The binder covered a patch of the imidazole glycerol phosphate synthase subunit HisH where a helical stretch lies beside short strands and their connecting loops. The patch mixes alanines, isoleucines and glycines with a few polar and charged side chains.

Target sequence: MNIGIIDYGSGNLHSVHNAVRHAAAETNRDDHILRVTTAAELAACDQIILPGVGHFADCIAGLAAVDGLIETLNELVQEKARPFLGICVGMQLLADTGTEGGKTIAGLGWIPGQVKHLAGLIPTGDAASLKIPHMGWNHLHQHQPEHAVLANLPAQTQVYFVHSYMFELARSSDCLASASYGVDIPALIGRDNVLATQFHPEKSQQAGQIFLAGFLRWRP

Starting nanobody (VHH): DVQLVESGGGLVQPGGSLRLSCAASGRTSSIYITGWFRQAPGKEREFVVAIFWNGVTHDAVSLEGRFTISRDNAKNTVYLQINSLRPEDTAVYYCASSRSLILDSSNFLERMDYWGQGTLVTVSS

This is the structural model for those sequences.
């Protein structure tokens, strides 16, 4: 199977590529892990991984700058139902919109909701001392533990977070797992063939590897 | 260049509904955002609702969902459906579009590339 990791110029993808390669080797499958930089390369992929770091606007602009990439991504994921994983900002890009400093940018629009800064979402008062970004290990509260990508994760699993914005979901049923940080943060979201994590599986050691192996085996 | 022509304004009763149209002509192939704005007498122009290239919409929270944008790509026309009209909705309604990917609610007058001439909506008391 061809597993595409989209490289649209947004940050260092080395850790994601290594983590996916390690997880694929543990499945004993003849998978090819591809760094995708063109729409033509993307079109050949059977599973798709969209990482992202930095700002929502920069990531959308990076995708838009690659001729035909967003159109091909929409076709493969929304029409042809290829399994998809978004990571960190790659999760946030699935929203209807992202808002940064009074600016609103359309996301891919695959999962209803908006991406907003944590400071505006954490209640004032008792949680006023929480630092942003949300950075470090936190507990993953599984809402759908029977889901194929969660089934092998222990109930008290911790994973690594580093983010200043969160995906405010319009539908709670799209939240497969959450973390508490002054507010309930969607940590793993999904619908049909689409999954995305706010945490970094590539930085979450054994838990991240178990999760990635689950994604690679996932046949939604 | 792009030309935008609004139509559909007029006098309506409170509680009524109205549908505005914005017909676009010219080189529309790199327009990423089309939106509706309004300017009440003596007030600054304000954002109402926008539609993005991928069909996602974004509205001003203060308007409580009474304003719905839609698009007919075959006709190069964007619509504004206004429901449950109130006297405070009396304004000139403007259509605008941009080649930018970003809707900047704090600087939209400068960021929107093309503006229509506006259509007047009057809600009687």
């Amino acid at each position: 199977m061809n597993i595409g990791i989209i490289d649209y110029g947004s940050g260092n993808l080395h850790s994601v590529h290594n983590a996916v390669r390690h997880a694929a080797a543990e499945t004993n499958r003849d998978d090819h892990i591809l760094r995708v930089t063109t729409a033509a390369e993307l079109a050949a992929c059977d599973q798709i991984i969209l990482p992202g770091v930095g700002h929502f606007a920069d990531c959308i602009a990076g995708l838009a700058a690659v001729d035909g990439l967003i159109e091909t991504l929409n076709e493969l994921v929304q029409e042809k139902a290829r399994p998809f994983l978004g990571i960190c900002v790659g999760m946030q890009l699935l929203a209807d919109t992202g808002t940064e400093g009074g600016k609103t940018i359309a996301g891919l629009g695959w999962i209803p909701g908006q991406v907003k800064h944590l400071a505006g979402l954490i209640p004032t008062g008792d949680a006023a001392s929480l630092k942003i970004p949300h950075m470090g290990w936190n507990h993953l509260h599984q809402h759908q533990p029977e889901h194929a990508v969660l089934a092998n994760l222990p109930a008290q699993t911790q994973v690594y977070f580093v983010h200043s914005y969160m995906f405010e979901l319009a539908r709670s049923s799209d939240c497969l797992a959450s973390a508490s940080y002054g507010v309930d943060i969607p940590a793993l979201i999904g619908r049909d063939n689409v999954l995305a994590t706010q945490f970094h599986p590539e930085k979450s050691q054994q838990a991240g590897q178990i999760f990635l192996a689950g994604f690679l085996r996932w046949r939604p | 260049d792009v030309q935008l022509v609004e139509s559909g304004g007029g006098l309506v009763q409170p509680g009524g509904s109205l549908r505005l149209s914005c017909a676009a002509s010219g080189r529309t192939s790199s327009i990423y955002i089309t939106g509706w704005f309004r300017q009440a007498p003596g007030k600054e122009r304000e954002f109402v609702v926008a539609i993005f290239w991928n069909g996602v919409t974004h509205d001003a929270v203060s308007l409580e969902g009474r304003f719905t944008i839609s698009r007919d790509n075959a006709k190069n026309t964007v619509y504004l459906q206004i429901n449950s009209l109130r006297p405070e909705d009396t304004a000139v309604y403007y259509c605008a579009s941009s080649r930018s990917l970003i809707l900047d609610s704090s600087n939209f007058l400068e960021r929107m590339d093309y503006w229509g001439q506006g259509t007047l909506v009057t809600v009687s008391s």

Residues are numbered sequentially along each chain, not by an antibody scheme. All structures here were computed, and every effect on binding was a judgement from the predicted interface rather than a measurement. Each round began from the best design so far, called the reference.

Round 1 combined the replacements N54Y/L101R/L103R, and the predicted effect was negative. In the reference, N54 in CDR2 hydrogen-bonded to the backbone of target G107. In CDR3, L101 grazed target A61, A64, T104 and I105, while L103 paired backbone to backbone with target T104. The variant could not be placed reliably, and no single replacement could be blamed.

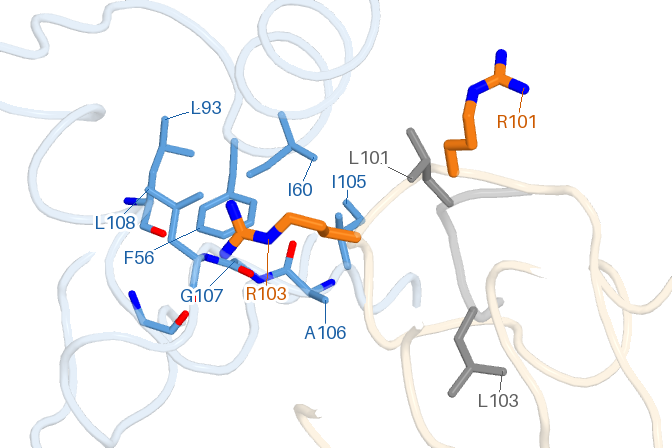
L101R and L103R laid onto the reference pose near target I60, I105 and A106, with old side chains gray, new ones orange and target residues blue. The close-ups each come from a single predicted structure, whose polar contacts are dashed; only those that persist from model to model count as bonds in the text.

Round 2 tried L101A alone, with a negative predicted effect. The leucine had reached lightly toward target A61, A64 and I105, and with alanine no dependable pose emerged. A methyl group was probably too short to cover this nonpolar spot.

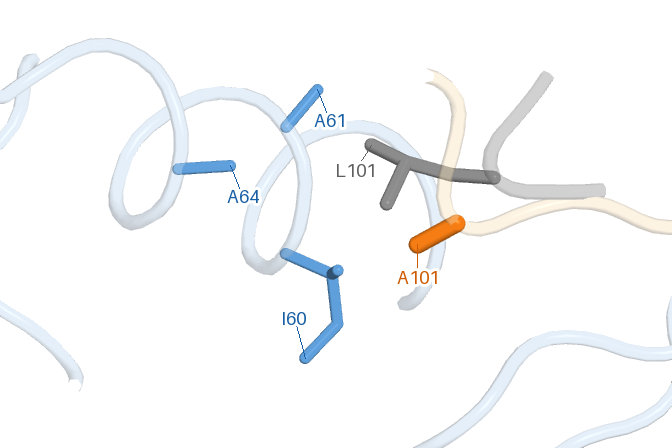
L101A beside target I60, A61 and A64.

For V56H in round 3, the prediction was negative. This CDR2 valine had rested against target D96. Histidine can hydrogen-bond to aspartate, but the modelled complex was too uncertain to show such a pairing, and the larger ring may not have fitted.

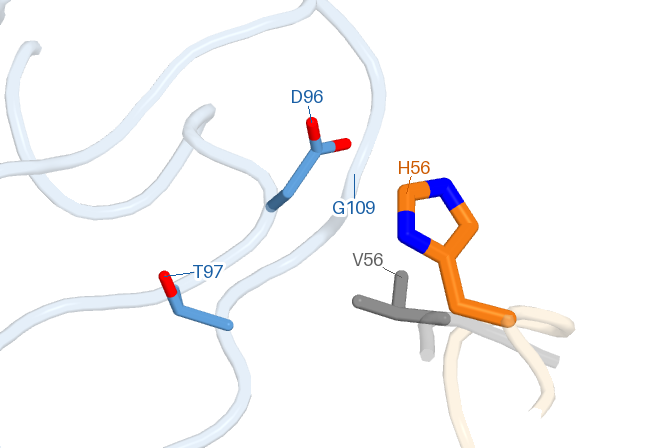
V56H with target D96, T97 and G109.

Round 4 introduced N54W, and its predicted effect was negative. The small amide that had bonded to the backbone of target G107 gave way to a bulky indole, and the binder's position became uncertain. Tryptophan probably could not reproduce that close polar contact with the loop.

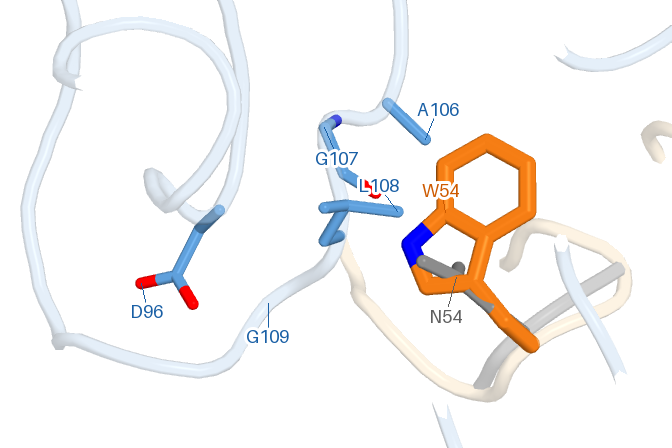
N54W laid onto the reference pose near target D96, G107 and G109.

Round 5 brought S30R/W53F/S105H, for a positive predicted effect, and the variant became the reference. In CDR1, S30 had lacked a steady partner, whereas the longer, positively charged R30 formed a salt bridge with target D67. In CDR2, F53 kept the tryptophan's contact with target I70 and added A106, both nonpolar partners suited to a phenyl ring. In CDR3, S105 had hydrogen-bonded to the backbone of target G102, while H105 only brushed G102 and T104.

Elsewhere, binder F52 gained contact with target T97, and binder L101 formed a backbone hydrogen bond with target A106. The salt bridge and closer seating may both have helped, but the three replacements were not tested separately.

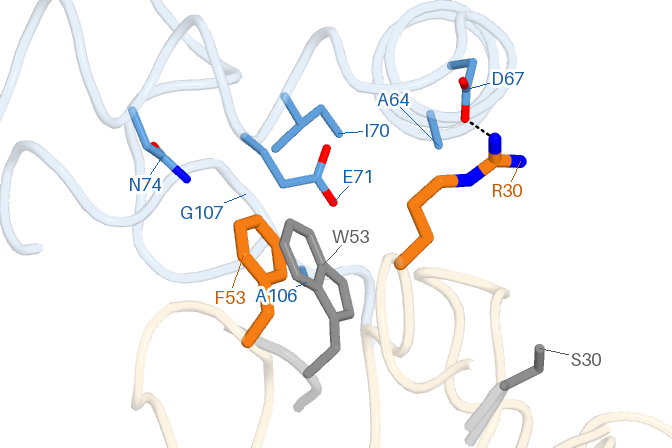
W53F and S30R with target A64, D67, I70 and A106.

Y32K, in round 6, had a strongly negative predicted effect. The CDR1 tyrosine had lain against target A64, and the lysine variant found no convincing position. A flexible, charged chain was presumably a poor substitute for a flat ring over an alanine methyl.

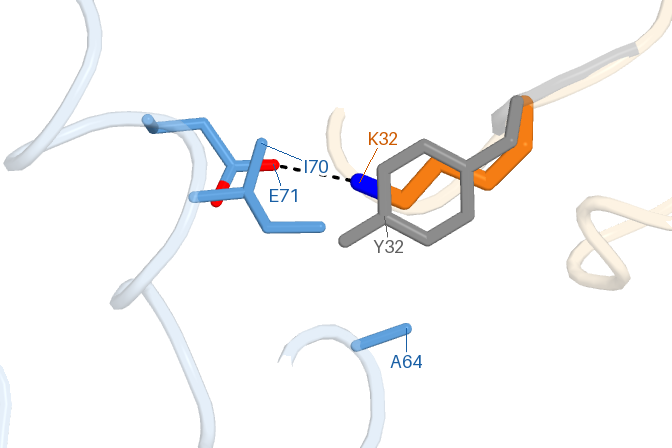
Y32K near target A64, I70 and E71.

Round 7 joined R30W/Y32L/V56K, and the prediction was strongly negative. The replacements removed the charge that paired with target D67, the ring on target A64 and the compact valine against target D96. With no trustworthy pose, neither their separate costs nor any pairing of the new lysine with D96 could be established.

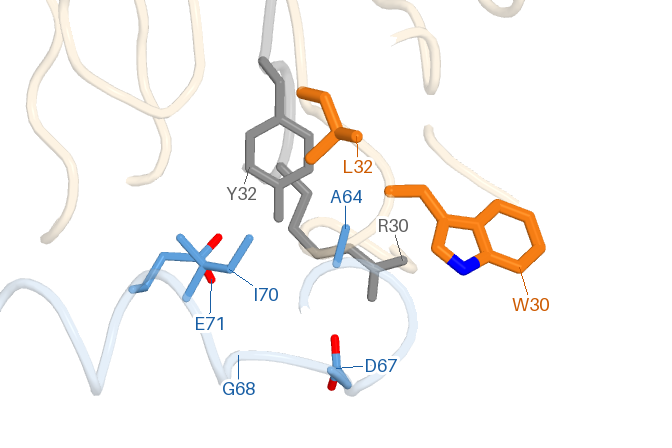
Y32L and R30W near target A64, D67 and I70.

In round 8, M112F gave a positive predicted effect and was carried forward. Neither methionine nor phenylalanine at this CDR3 position made steady contact with the target, so the contacts did not explain the gain. The ring may have supported the loop from within the binder.

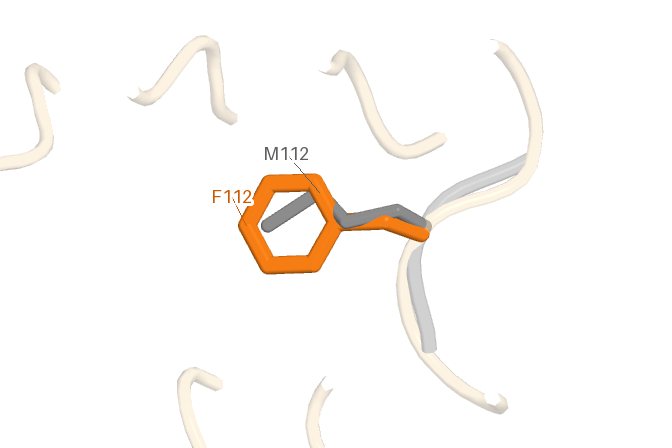
M112F, with no target residue close enough to be drawn.

Round 9 tested Y32G/N54I/L103F, with a strongly negative predicted effect. By then, binder N54 hydrogen-bonded to the backbones of target D96 and G107 and lay against G109. An isoleucine side chain cannot make those bonds, and glycine left nothing to cover target A64. Phenylalanine could in principle have kept the backbone bond from binder position 103 to target T104, but the pose was too doubtful to tell.

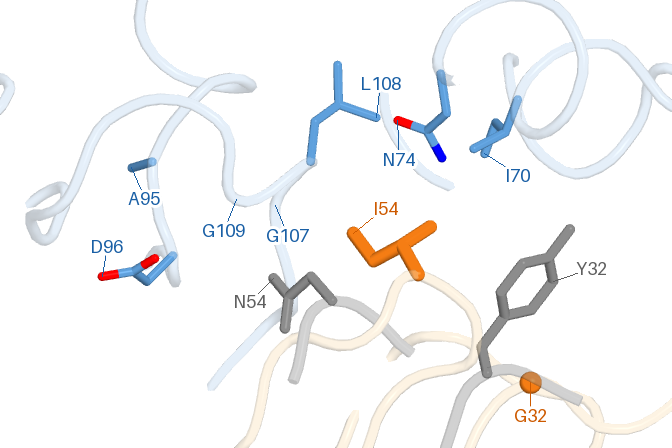
N54I and Y32G with target I70, D96, G107 and G109.

The replacement in round 10 was F52M, and its predicted effect was negative. The CDR2 phenylalanine had spanned target T97, T104 and A106. Methionine kept the last two but lost T97, suggesting that a broad, rigid ring covered this strand surface better than a narrow, flexible chain.

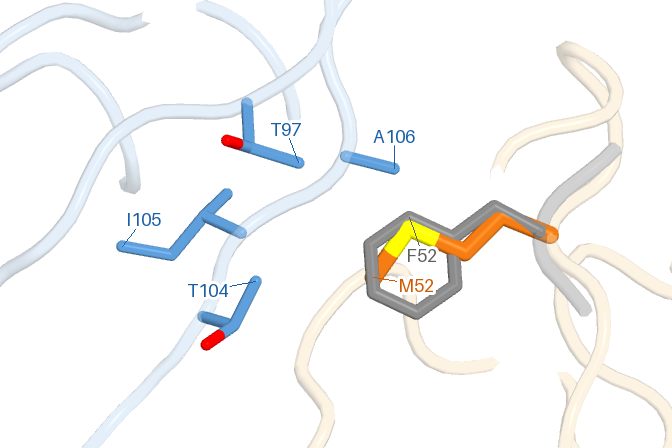
F52M against target T97, T104 and A106.

Round 11 made N54F, for which the prediction was strongly negative. A phenyl ring offered no hydrogen bonds to the backbones of target D96 and G107, and no reliable complex was obtained. Together with the tyrosine, tryptophan and isoleucine variants, this pointed to a need for a small polar group here.

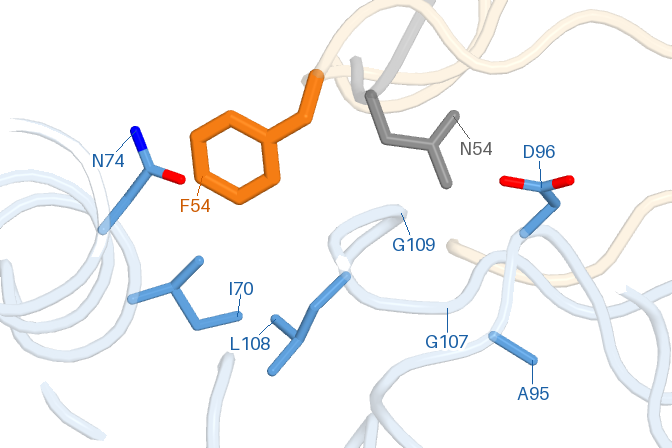
N54F near target D96, G107 and G109.

With I102E in round 12, the predicted effect was positive, and the reference was updated. The CDR3 isoleucine had leaned on target K103 and I105. Glutamate preserved the I105 contact and formed a salt bridge with K103, so matching the lysine's charge was the likely benefit.

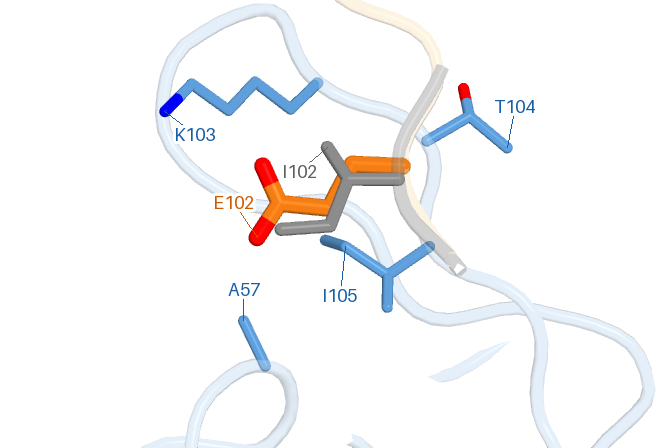
I102E beside target K103, T104 and I105.

Round 13 added S106N, which had a positive predicted effect and was kept. The CDR3 serine had made no lasting contact, while the slightly longer asparagine just reached target G102. So faint a contact explained little of the gain.

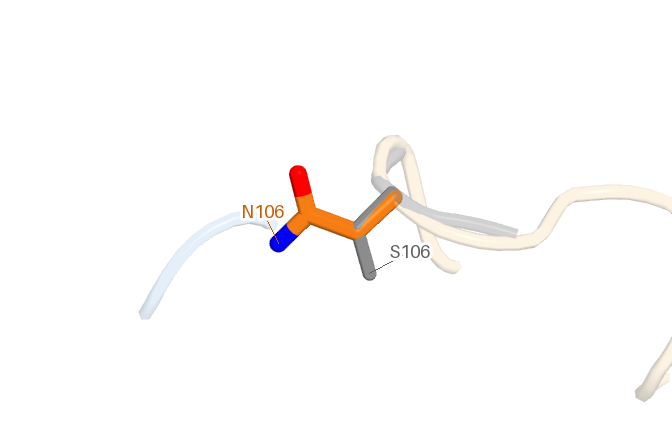
S106N, with no target residue near enough to appear.

Round 14 applied L101A to the updated reference, and the predicted effect was strongly negative. Here the leucine had packed against target I60 as well as bonding through its backbone to target A106. Alanine retained the bond but lost I60, and a new contact between binder Y32 and target I70 did not compensate. As in round 2, the leucine's nonpolar reach appeared to matter.

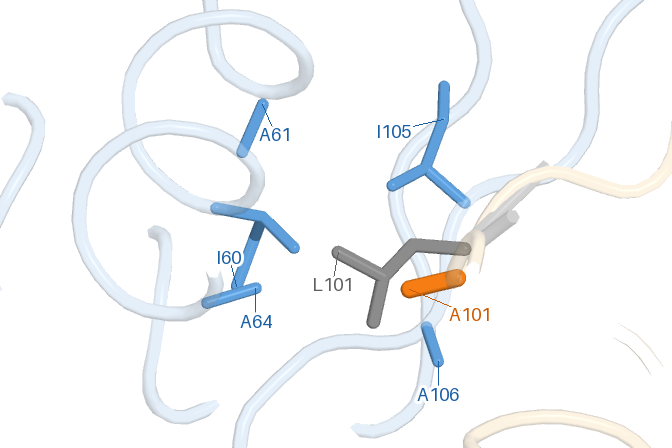
L101A with target I60, A64, I105 and A106.

Y32I followed in round 15, with a strongly negative predicted effect. The ring that had covered target A64 was gone, and the binder could no longer be positioned with confidence. Hydrophobicity alone seemed insufficient, since isoleucine, like the lysine, leucine and glycine tried earlier, lacked both the flat face and the hydroxyl of tyrosine.

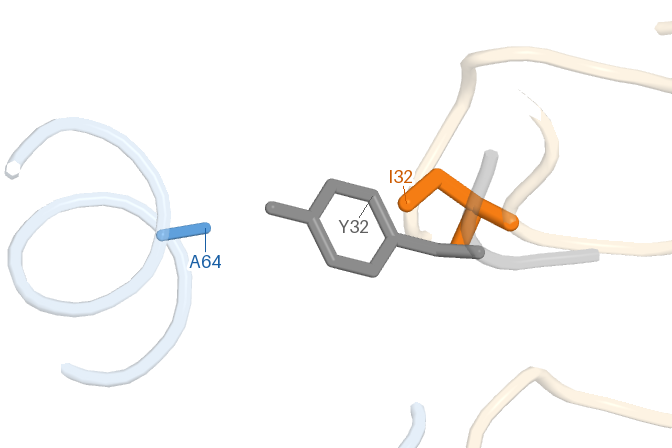
Y32I beside target A64.

Round 16 combined E102T/E110G/R111S, all in CDR3; the predicted effect was positive, and all three were adopted. T102 gave up the salt bridge but still lay against target K103 and I105. Binder R111 had held a positive charge near target K103, whereas S111 had no steady contact, and position 110 had none before or after. Relief of that repulsion may have outweighed the lost salt bridge, although no variant isolated it.

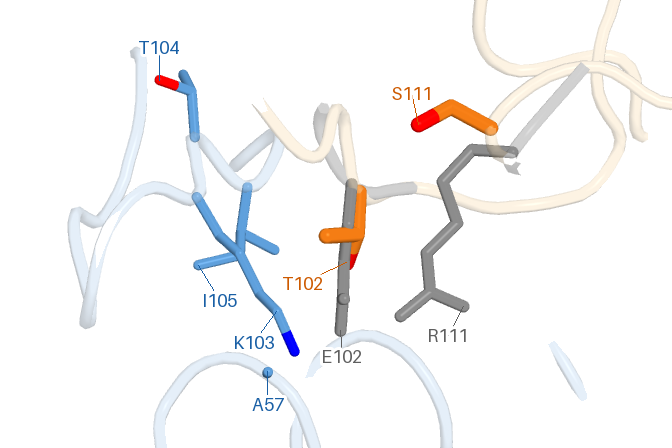
E102T and R111S near target K103, T104 and I105.

In round 17, F53T/V56Y/L103Q drew a strongly negative prediction. Threonine replaced the ring on target I70 and A106, tyrosine added bulk beside target D96, and glutamine altered the residue whose backbone paired with target T104. Lost packing or crowding could have been responsible, but the modelled arrangement was too uncertain to say.

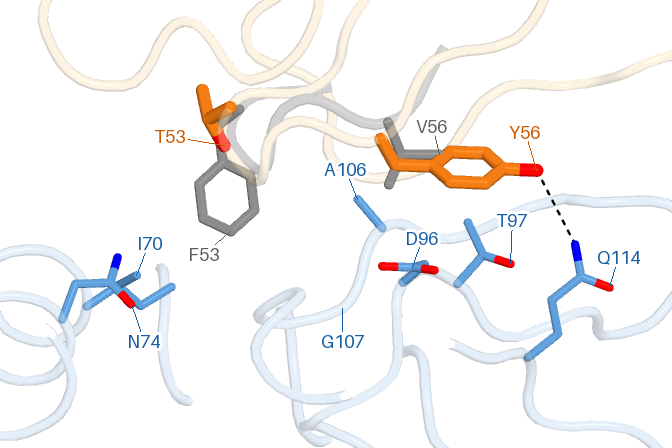
V56Y and F53T with target I70, D96, T97 and A106.

The best design overall came from round 16 and carried S30R/W53F/I102T/S105H/S106N/E110G/R111S/M112F. Its predicted interface was confident and far better than that of the start.

Final sequence: DVQLVESGGGLVQPGGSLRLSCAASGRTSRIYITGWFRQAPGKEREFVVAIFFNGVTHDAVSLEGRFTISRDNAKNTVYLQINSLRPEDTAVYYCASSRSLTLDHNNFLGSFDYWGQGTLVTVSS

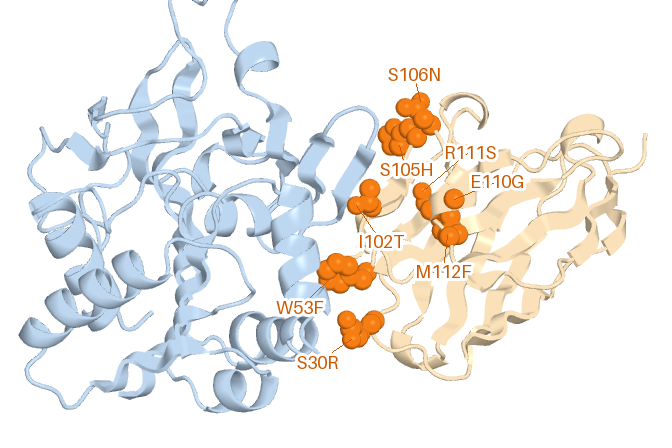
The whole final complex, with the target pale blue, the binder pale orange and side chains that differ from the start as orange spheres.

Taken together, the predictions favored a CDR3 that ran along the target's strand, with binder L101, L103 and H105 bonding backbone to backbone with target A106, T104 and G102, respectively. Binder position 101 needed a nonpolar side chain long enough to reach target I60. Around target K103, which binder T102 and D104 contacted, the favored designs had acidic or neutral polar residues and ultimately no nearby arginine.

In CDR2, the predictions favored aromatic rings at 52, over target T97, T104 and A106, and at 53, over target I70 and A106. They also favored asparagine at 54 for the backbones of target D96 and G107, and a compact valine at 56. In CDR1, they favored tyrosine at 32 on target A64 and arginine at 30 opposite target D67, though the choices at 30, 53 and 105 were supported only as a group. The binder changes to avoid were bulky or nonpolar residues at 54, larger ones at 56, loss of the ring at 32 or 52, and shortening of L101.